# Reading a minibinder's interface with a cupin domain

The target is a cupin type-2 domain-containing protein, and the sequence used may be just one domain of it. Its binding site is made largely of loops, with neighbouring stretches of strand and helix.

Target sequence: MKGFVTDIEKQTLENDNFRKVLYTSEHNQLVLMSLLPKEEIGLETHADNDQFFRFEKGEGKCLIDGNECELKDGVAVIVPAGAEHNIINTSETEPLKLYTLYSPPHHKDGLVRKTKEEAEADSPEFDGETTE

The starting minibinder has 78 residues and meets this site with two helices: SEEAELEAEIEGKKGIVATLLAMLLEAMALVKPGDEEGEALIANLSIQMRAVLAEIREVENRLDAVERRNGHHHHHHQ

Here is the predicted structure of the unmutated complex.
């Protein structure tokens, strides 16, 4: 087992996919996201995962159980399991670039979805297979 | 100048992003689940917009490299 070391800021800024799983271990999953102008992840609740977000570029809004917070470069957000949440790119011109950690993993390891539409059409869930 | 040409390219591509966004938002307002042509249009517009945003990033990287090479301070923050 080697673990995973990366320049996460560079990876996040260079990612153009809606979702890209970078590394999946037994208890954590590191995922990159890039939201188009005015795009949202979508309102959702994860019963069995905490989710950490770090924003590296853009501007936006986070909703957690009806509470609103502003997103900008350098902001971190933690959504505990069971909280209803959404991440919204409020810019008309810029992508919102972020990385997120699911604890424990949520998506199938190695998943890449170029667009939100692809992700909504087919997003296999974590099946117990880790990156290593 | 090379800087001015790259800046103009960025602005032109931002205009393309704005056009694509307007089309995407209109399509999303009208298209219902199961409308295969409408869903394909939304997916295609999303792919195009991501491609243009990636092009903007590449041109921005080139502009930064030119500015560093020329020793200039480029003040874009207005």
């Amino acid at each position: 087992m080697k673990g995973f070391v990366t320049d996460i800021e560079k990876q996040t800024l260079e990612n153009d996919n809606f979702r890209k799983v970078l590394y999946t271990s037994e208890h954590n999953q590191l995922v990159l996201m890039s939201l188009l102008p005015k795009e949202e992840i979508g309102l959702e609740t994860h019963a069995d995962n905490d989710q950490f977000f770090r924003f590296e570029k853009g501007e936006g809004k986070c909703l957690i159980d009806g509470n609103e917070c502003e997103l900008k470069d350098g902001v971190a957000v933690i959504v505990p399991a069971g909280a209803e949440h959404n991440i919204i790119n409020t810019s008309e011109t810029e992508p919102l670039k972020l990385y997120t950690l699911y604890s424990p993993p949520h998506h199938k390891d190695g998943l890449v979805r170029k667009t939100k539409e692809e992700a909504e059409a087919d997003s296999p869930e974590f099946d117990g297979e880790t990156t290593e | 100048s090379e800087e001015a040409e790259l800046e103009a390219e960025i602005e032109g591509k931002k205009g393309i992003v704005a056009t694509l966004l307007a089309m995407l938002l209109e399509a999303m307002a009208l298209v219902k689940p199961g409308d295969e042509e409408g869903e394909a249009l939304i997916a295609n517009l999303s792919i195009q917009m991501r491609a243009v945003l990636a092009e903007i990033r590449e041109v921005e990287n080139r502009l930064d490299a030119v500015e560093r090479r020329n020793g200039h301070h480029h003040h874009h923050h207005q």

Every structure and every effect on binding here is computed, not measured. Each step mutates the current lead, the best design so far, and is judged against it. Mutations always refer to the binder.

## 1. p.Ala18Arg

Assuming the p.Ala18Arg variant were built, would it be expected to beat the starting design at binding the target?

Result: Most likely, yes, and it becomes the current lead. Ala18, on the binder's first helix, makes no lasting contact. Arginine in its place rests against the target's loop residue Thr93. Its long side chain probably bridges a gap that alanine's methyl group cannot.

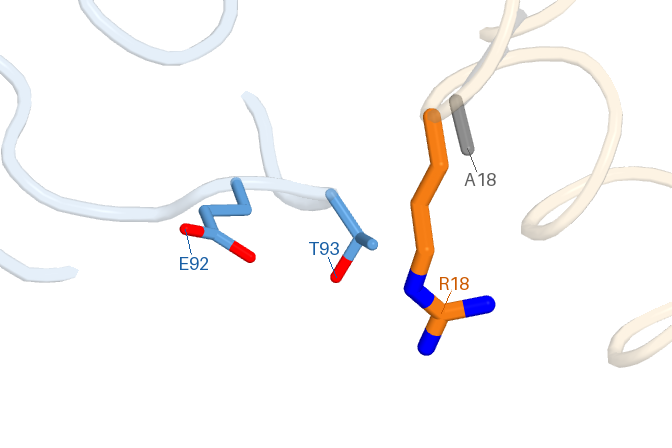
Close-up of p.Ala18Arg near target Glu92 and Thr93, with the old side chain gray, the new one orange and target residues blue. Throughout, dashed lines are the polar contacts of just the one model drawn; the discussion ignores those that don't recur across predictions.

## 2. p.Arg50Leu + p.Leu53Tyr + p.His77Asn

What is the expected binding outcome of p.Arg50Leu + p.Leu53Tyr + p.His77Asn?

Result: Predicted binding is much diminished, and the variant cannot be placed reliably on the target. In the current lead, Arg50 of the binder's second helix hydrogen-bonds to the target backbone at Asp16, Ser34 and Lys114, lies against Phe18 and Leu36, and forms a salt bridge with Glu39. Leucine can supply none of those polar interactions, so it is a natural suspect. However, the binder's Leu53, which touches target Pro95, also changes, as does His77 in its tail, away from the interface.

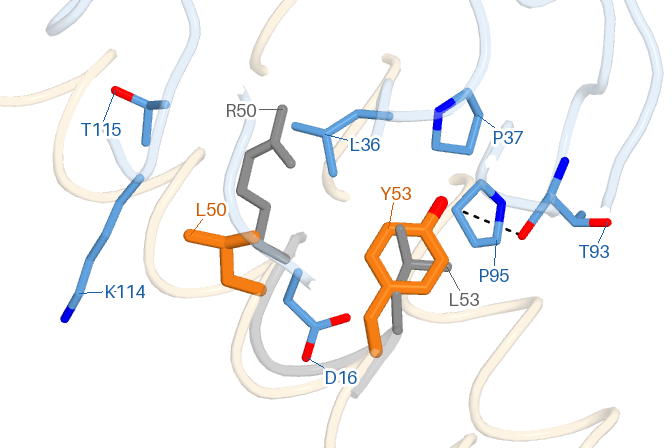
Close-up of p.Arg50Leu + p.Leu53Tyr with target residues including Asp16, Leu36, Pro95 and Lys114.

## 3. p.Leu21Gln

Does p.Leu21Gln help, hurt or make no difference?

Result: It is predicted to hurt. Leu21, on the binder's first helix, nestles against target Pro37, Lys38 and Glu92. Glutamine keeps Pro37 and Lys38 but loses Glu92. Even charged residues have nonpolar carbons along their side chains, and leucine's branched shape may fit these especially well.

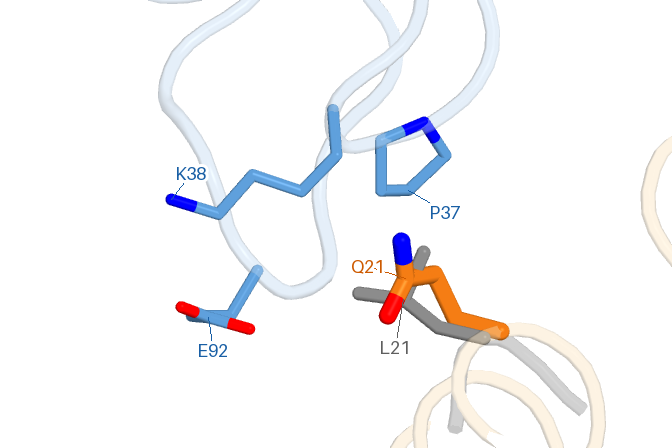
Close-up of p.Leu21Gln with target Pro37, Lys38 and Glu92.

## 4. p.Arg18Asn

Is the p.Arg18Asn variant predicted to bind better than the current lead?

Result: No; it would probably fall far short. Asparagine only grazes target Glu92 and Thr93, and the binder's Lys14 also loses touch with Thr93. A new hydrogen bond from binder Arg57 to the backbone of target Glu14 does not compensate. Like alanine, asparagine may be too short, though that hardly explains so large a drop.

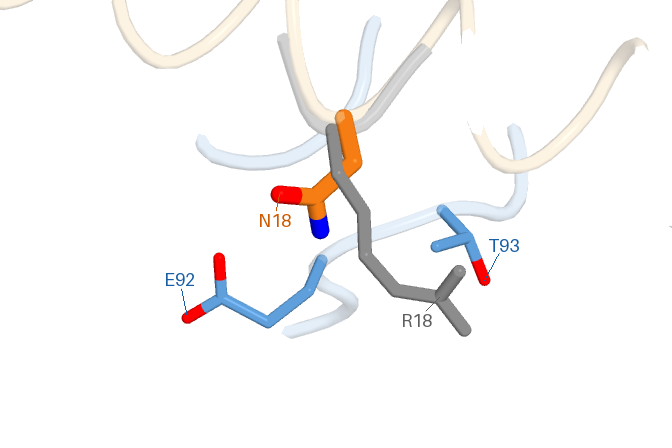
Close-up of p.Arg18Asn with target Glu92 and Thr93.

## 5. p.Lys14Ile + p.Leu21Phe + p.His77Tyr

How is p.Lys14Ile + p.Leu21Phe + p.His77Tyr expected to affect binding?

Result: Modelled binding is greatly weakened, and no dependable complex emerges. The binder's Lys14, on the first helix, touches target Thr93 and pairs with Glu94, a salt bridge that isoleucine cannot form. Phenylalanine brings a rigid ring to binder position 21, and the tail changes too. This step cannot separate their effects.

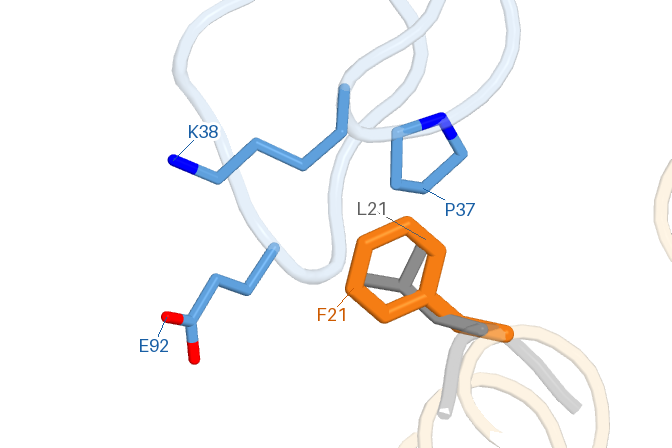
Close-up of p.Leu21Phe with target Pro37, Lys38 and Glu92.

## 6. p.Glu60Tyr

Is p.Glu60Tyr helpful, harmful or neutral?

Result: Harmful, by prediction. Glu60, on the binder's second helix, forms a salt bridge with target Lys57 but also sits near the like-charged Glu94. Tyrosine removes both attraction and repulsion, and merely brushes Glu94. The salt bridge seems to be worth more than the repulsion costs.

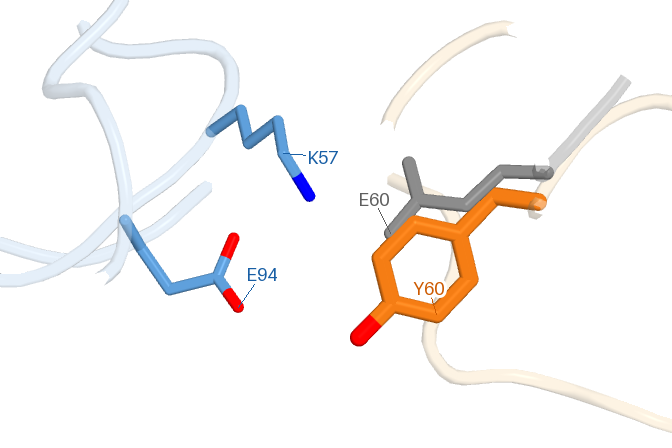
Close-up of p.Glu60Tyr with target Lys57 and Glu94.

## 7. p.Arg18Ala + p.Arg50Lys + p.Gln78Glu

Would a p.Arg18Ala + p.Arg50Lys + p.Gln78Glu variant outdo the current lead?

Result: Probably not; predicted binding is far poorer, and the binder's position is uncertain. Alanine undoes the gain of step 1, while the binder's Gln78 has no stable contact to lose. Lysine keeps the charge of binder Arg50 but lacks its flat guanidinium group, which can donate hydrogen bonds in several directions. That may matter, although the mutation is not tested alone.

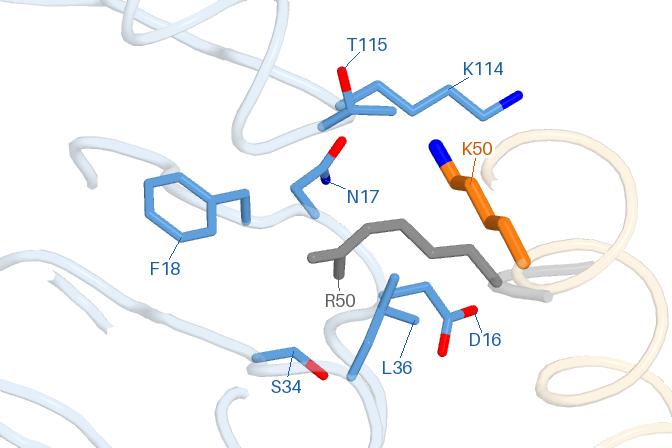
Close-up of p.Arg50Lys laid onto the earlier design's pose, with target residues including Asp16, Phe18, Ser34 and Lys114.

## 8. p.Arg50Leu + p.Ala54His + p.Gln78Arg

What is the expected effect on binding of p.Arg50Leu + p.Ala54His + p.Gln78Arg?

Result: Probably a steep decline, with no trustworthy arrangement of the two chains. Leucine again removes the polar groups of binder Arg50, this time with Leu53 intact. One helical turn along, the binder's Ala54 just reaches target Asp16, and a larger histidine could crowd that spot. The tail mutation is a less likely cause.

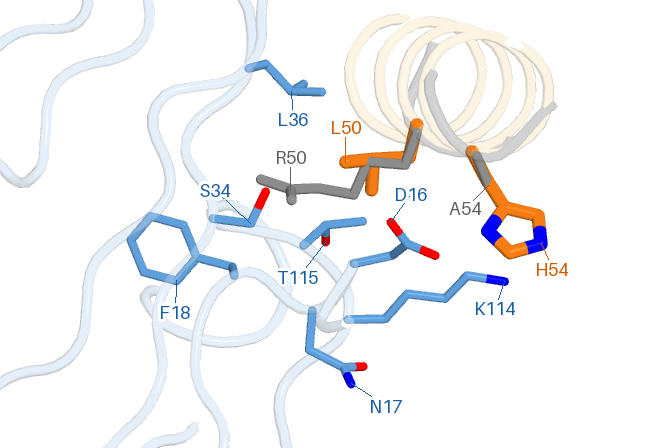
Close-up of p.Arg50Leu + p.Ala54His laid onto the earlier design's pose, with target residues including Asp16, Ser34, Leu36 and Lys114.

## 9. p.Lys14Glu + p.Ala43Pro + p.Arg57Trp

Does p.Lys14Glu + p.Ala43Pro + p.Arg57Trp help, hurt or leave things as they are?

Result: It is predicted to hurt badly, leaving the binding mode unresolved. Arg57, on the binder's second helix, lies against target Glu14 and forms a salt bridge with Asp16, despite the nearby positive Lys97. Tryptophan cannot keep that bridge. Meanwhile, binder position 14 reverses its charge beside target Glu94, and proline replaces an alanine that skims target Glu117. Any of these could contribute.

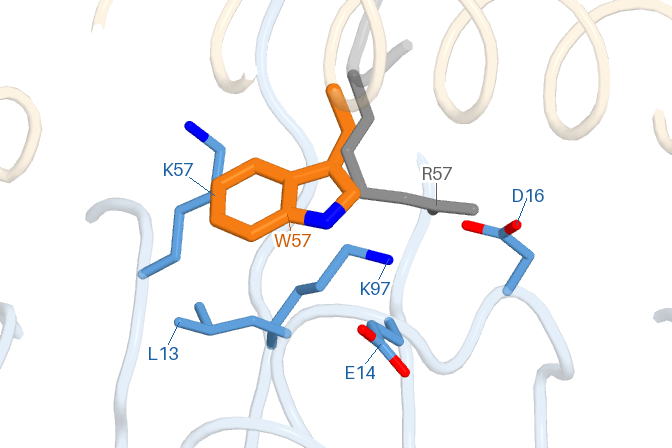
Close-up of p.Arg57Trp with target residues including Glu14, Asp16 and Lys97.

## 10. p.Ala43Pro

Assuming p.Ala43Pro were built on its own, would it be expected to beat the current lead?

Result: Probably not; they would be about even. Proline makes fuller contact with target Glu117 than alanine does, with no clear predicted benefit. It often disrupts helices, but this position, early in the binder's second helix, appears to tolerate it. Proline alone therefore does not explain step 9.

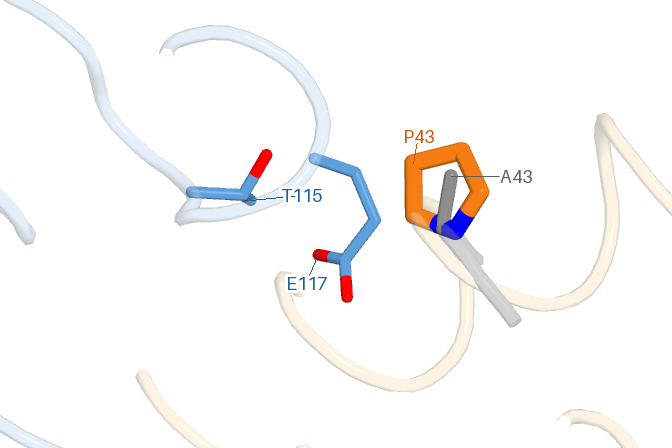
Close-up of p.Ala43Pro with target Thr115 and Glu117.

## 11. p.Ile42Ala

What is the expected effect of p.Ile42Ala on binding?

Result: Probably little or none. Ile42, on the binder's second helix, leans on target Glu117, whereas alanine scarcely reaches it. Together with step 10, this suggests that nonpolar contact with this glutamate counts for little.

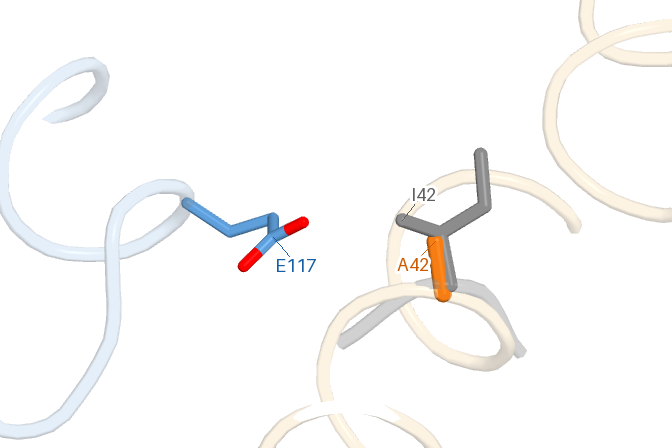
Close-up of p.Ile42Ala with target Glu117.

## 12. p.Leu21Phe

Taken alone, does p.Leu21Phe help, hurt or stay neutral?

Result: It hurts a great deal in the prediction. Phenylalanine keeps target Lys38 but loses Pro37 and Glu92. Being hydrophobic is apparently not enough here, and the ring may be the wrong shape for the space leucine fills. This mutation could account for much of the drop in step 5.

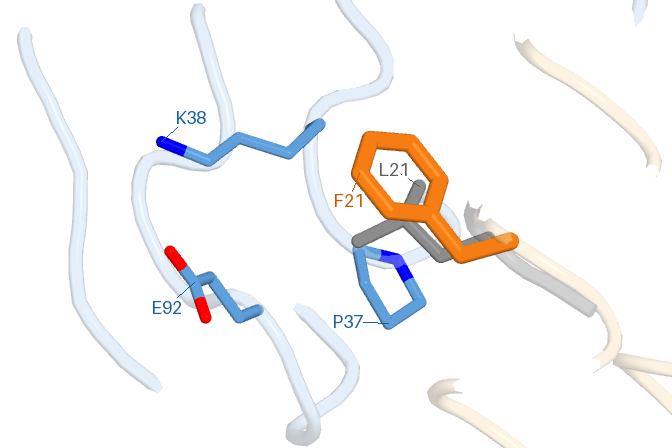
Close-up of p.Leu21Phe with target Pro37, Lys38 and Glu92.

## 13. p.Lys14Glu + p.Leu24Lys + p.Leu25Gln

If p.Lys14Glu + p.Leu24Lys + p.Leu25Gln were built, would it be expected to bind better than the current lead?

Result: Most likely, yes, and all three mutations are carried forward. Neither leucine, both on the binder's first helix, has a lasting target contact. Now Lys24 forms salt bridges with target Glu39 and Glu117, and Gln25 lightly touches target Lys38. The binder's new Glu14 stays against Thr93 but gives up the bridge to Glu94.

Elsewhere, binder Arg57 gains a hydrogen bond to the backbone of target Glu14, and binder Glu60 is no longer close to Glu94. Lys24 is a plausible source of the gain, but the credit belongs to the set.

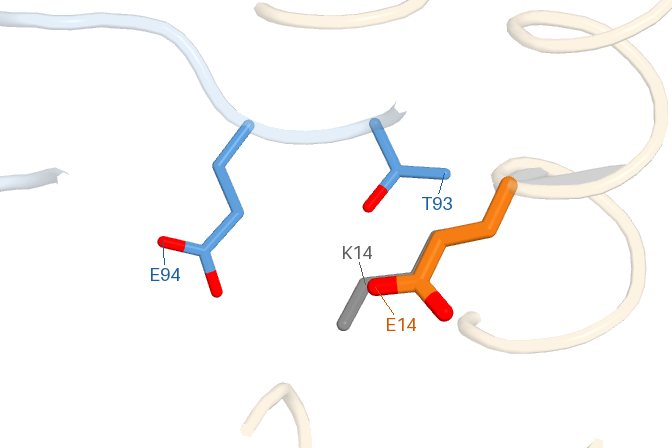
Close-up of p.Lys14Glu with target Thr93 and Glu94.

## 14. p.Arg50Lys + p.Leu53Tyr + p.His77Asn

What binding outcome is expected from p.Arg50Lys + p.Leu53Tyr + p.His77Asn?

Result: Far weaker predicted binding, with no credible placement on the target. This repeats step 2 on the new lead, with lysine instead of leucine at binder position 50. Keeping the positive charge does not rescue the combination. Arginine's hydrogen bonds to the target backbone may be hard to replace, or tyrosine may be too bulky beside target Pro95.

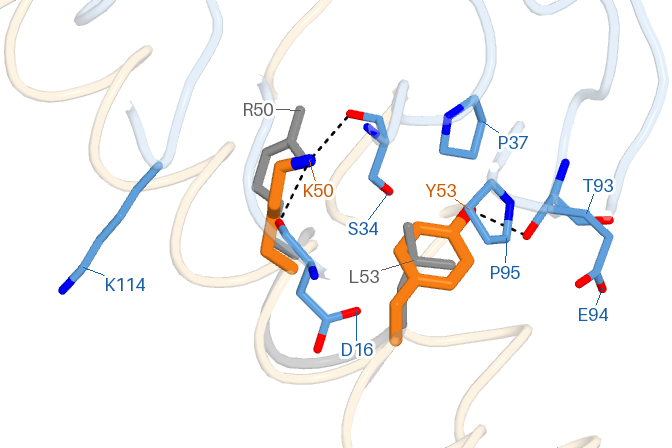
Close-up of p.Arg50Lys + p.Leu53Tyr with target residues including Asp16, Ser34, Pro95 and Lys114.

## 15. p.Glu14Lys + p.Lys24Leu + p.Ile47Asn

Would you rate p.Glu14Lys + p.Lys24Leu + p.Ile47Asn as helpful, harmful or neutral?

Result: It is predicted to be harmful. Binder Lys14 recovers its bridge to target Glu94, but Leu24 gives up those to Glu39 and Glu117. On the second helix, Ile47 grazes target Thr115, and asparagine grazes Lys114 as well.

Nearby, binder Arg50 gains contact with Thr115, while Ser46 loses both that contact and its hydrogen bond to Glu117, and Ala43 loses Glu117 too. The outcome fits a useful role for Lys24, though Asn47 may share the blame.

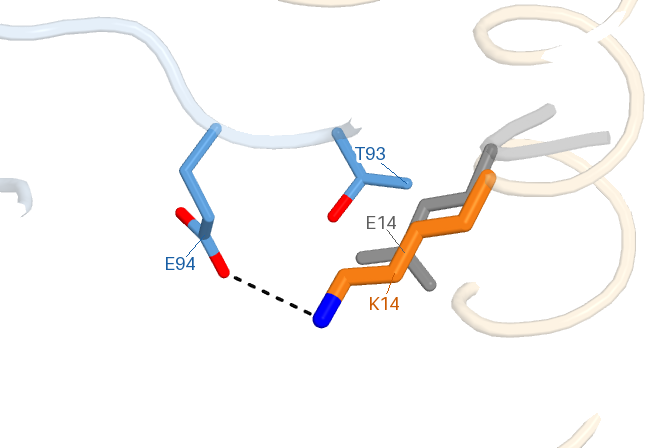
Close-up of p.Glu14Lys with target Thr93 and Glu94.

## 16. p.Leu21Lys

Assuming the p.Leu21Lys variant were built, would it be expected to beat the current lead?

Result: Probably not; it would fall well behind. Lysine keeps target Pro37 and Lys38 and forms a salt bridge with Glu92, yet the binder's Met49 loses its contact with Pro37. As with glutamine and phenylalanine, leucine's particular fit seems to be what is missing. A new salt bridge does not guarantee a better interface.

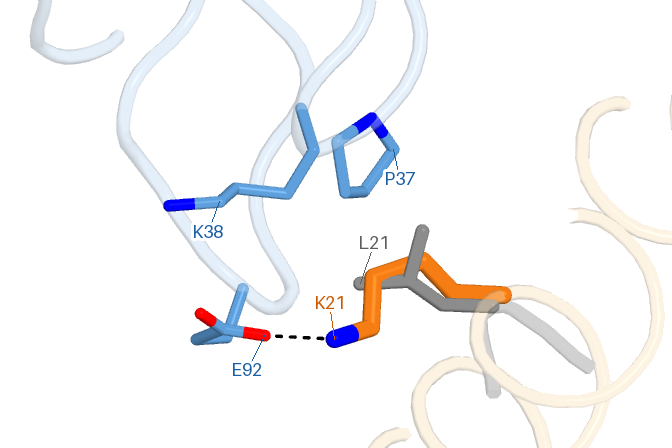
Close-up of p.Leu21Lys with target Pro37, Lys38 and Glu92.

## 17. p.Glu14Met

What is the expected binding outcome of p.Glu14Met?

Result: Predicted binding is about the same, so the current lead stays. Methionine rests on target Thr93 just as glutamate does. Lysine makes that contact too, which suggests that charge matters little at binder position 14. The drop in step 9 then points more toward p.Arg57Trp, without proving it responsible.

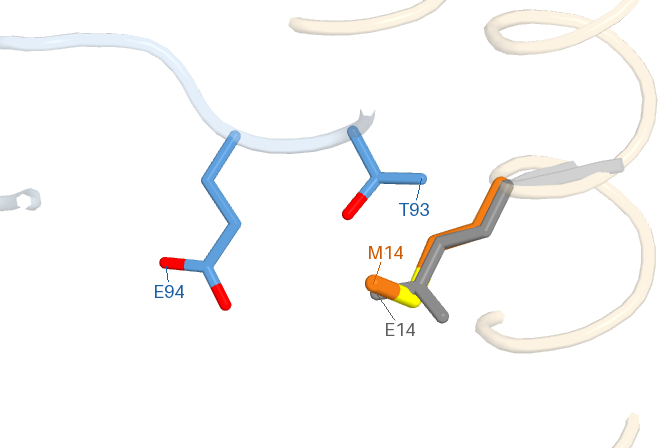
Close-up of p.Glu14Met with target Thr93 and Glu94.

## What this target wants from a binder

The best design comes from step 13 and carries p.Lys14Glu + p.Ala18Arg + p.Leu24Lys + p.Leu25Gln. It is predicted to bind far better than the start, with a confidently modelled interface.

Final sequence: SEEAELEAEIEGKEGIVRTLLAMKQEAMALVKPGDEEGEALIANLSIQMRAVLAEIREVENRLDAVERRNGHHHHHHQ

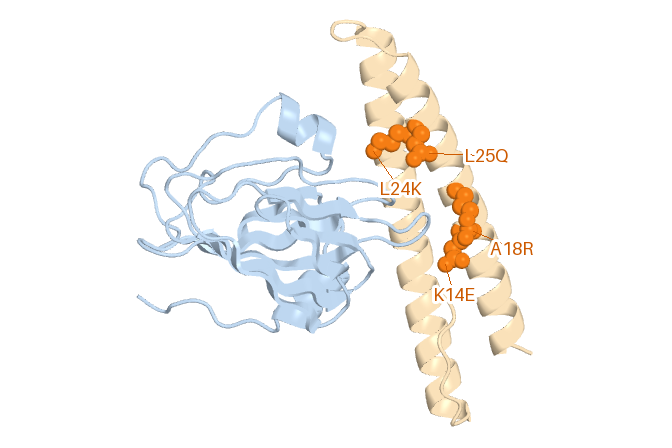
The whole final complex, with the target pale blue, the binder pale orange and side chains that differ from the start shown as orange spheres.

On the binder's first helix, the predictions favor leucine at 21, against target Pro37, Lys38 and Glu92, and a long arginine at 18, reaching Thr93. They also support lysine at 24, facing target Glu39 and Glu117, although it is only ever changed alongside other mutations.

On the second helix, they favor glutamate at 60, paired with target Lys57. They also favor keeping Arg50 for the target's backbone and Glu39, and Arg57 for its Asp16. Every variant replacing either arginine fares far worse, though each carries other mutations. The binder's nonpolar Met49 covers target Leu36 and Pro37, Leu53 covers Pro95, and Ser46 hydrogen-bonds to Glu117, but none is tested alone.

Binder positions 14, 42 and 43 tolerate the single substitutions tried. The predictions argue against glutamine, phenylalanine or lysine at 21, a short side chain at 18, tyrosine at 60, and combinations that give up Arg50 or Arg57.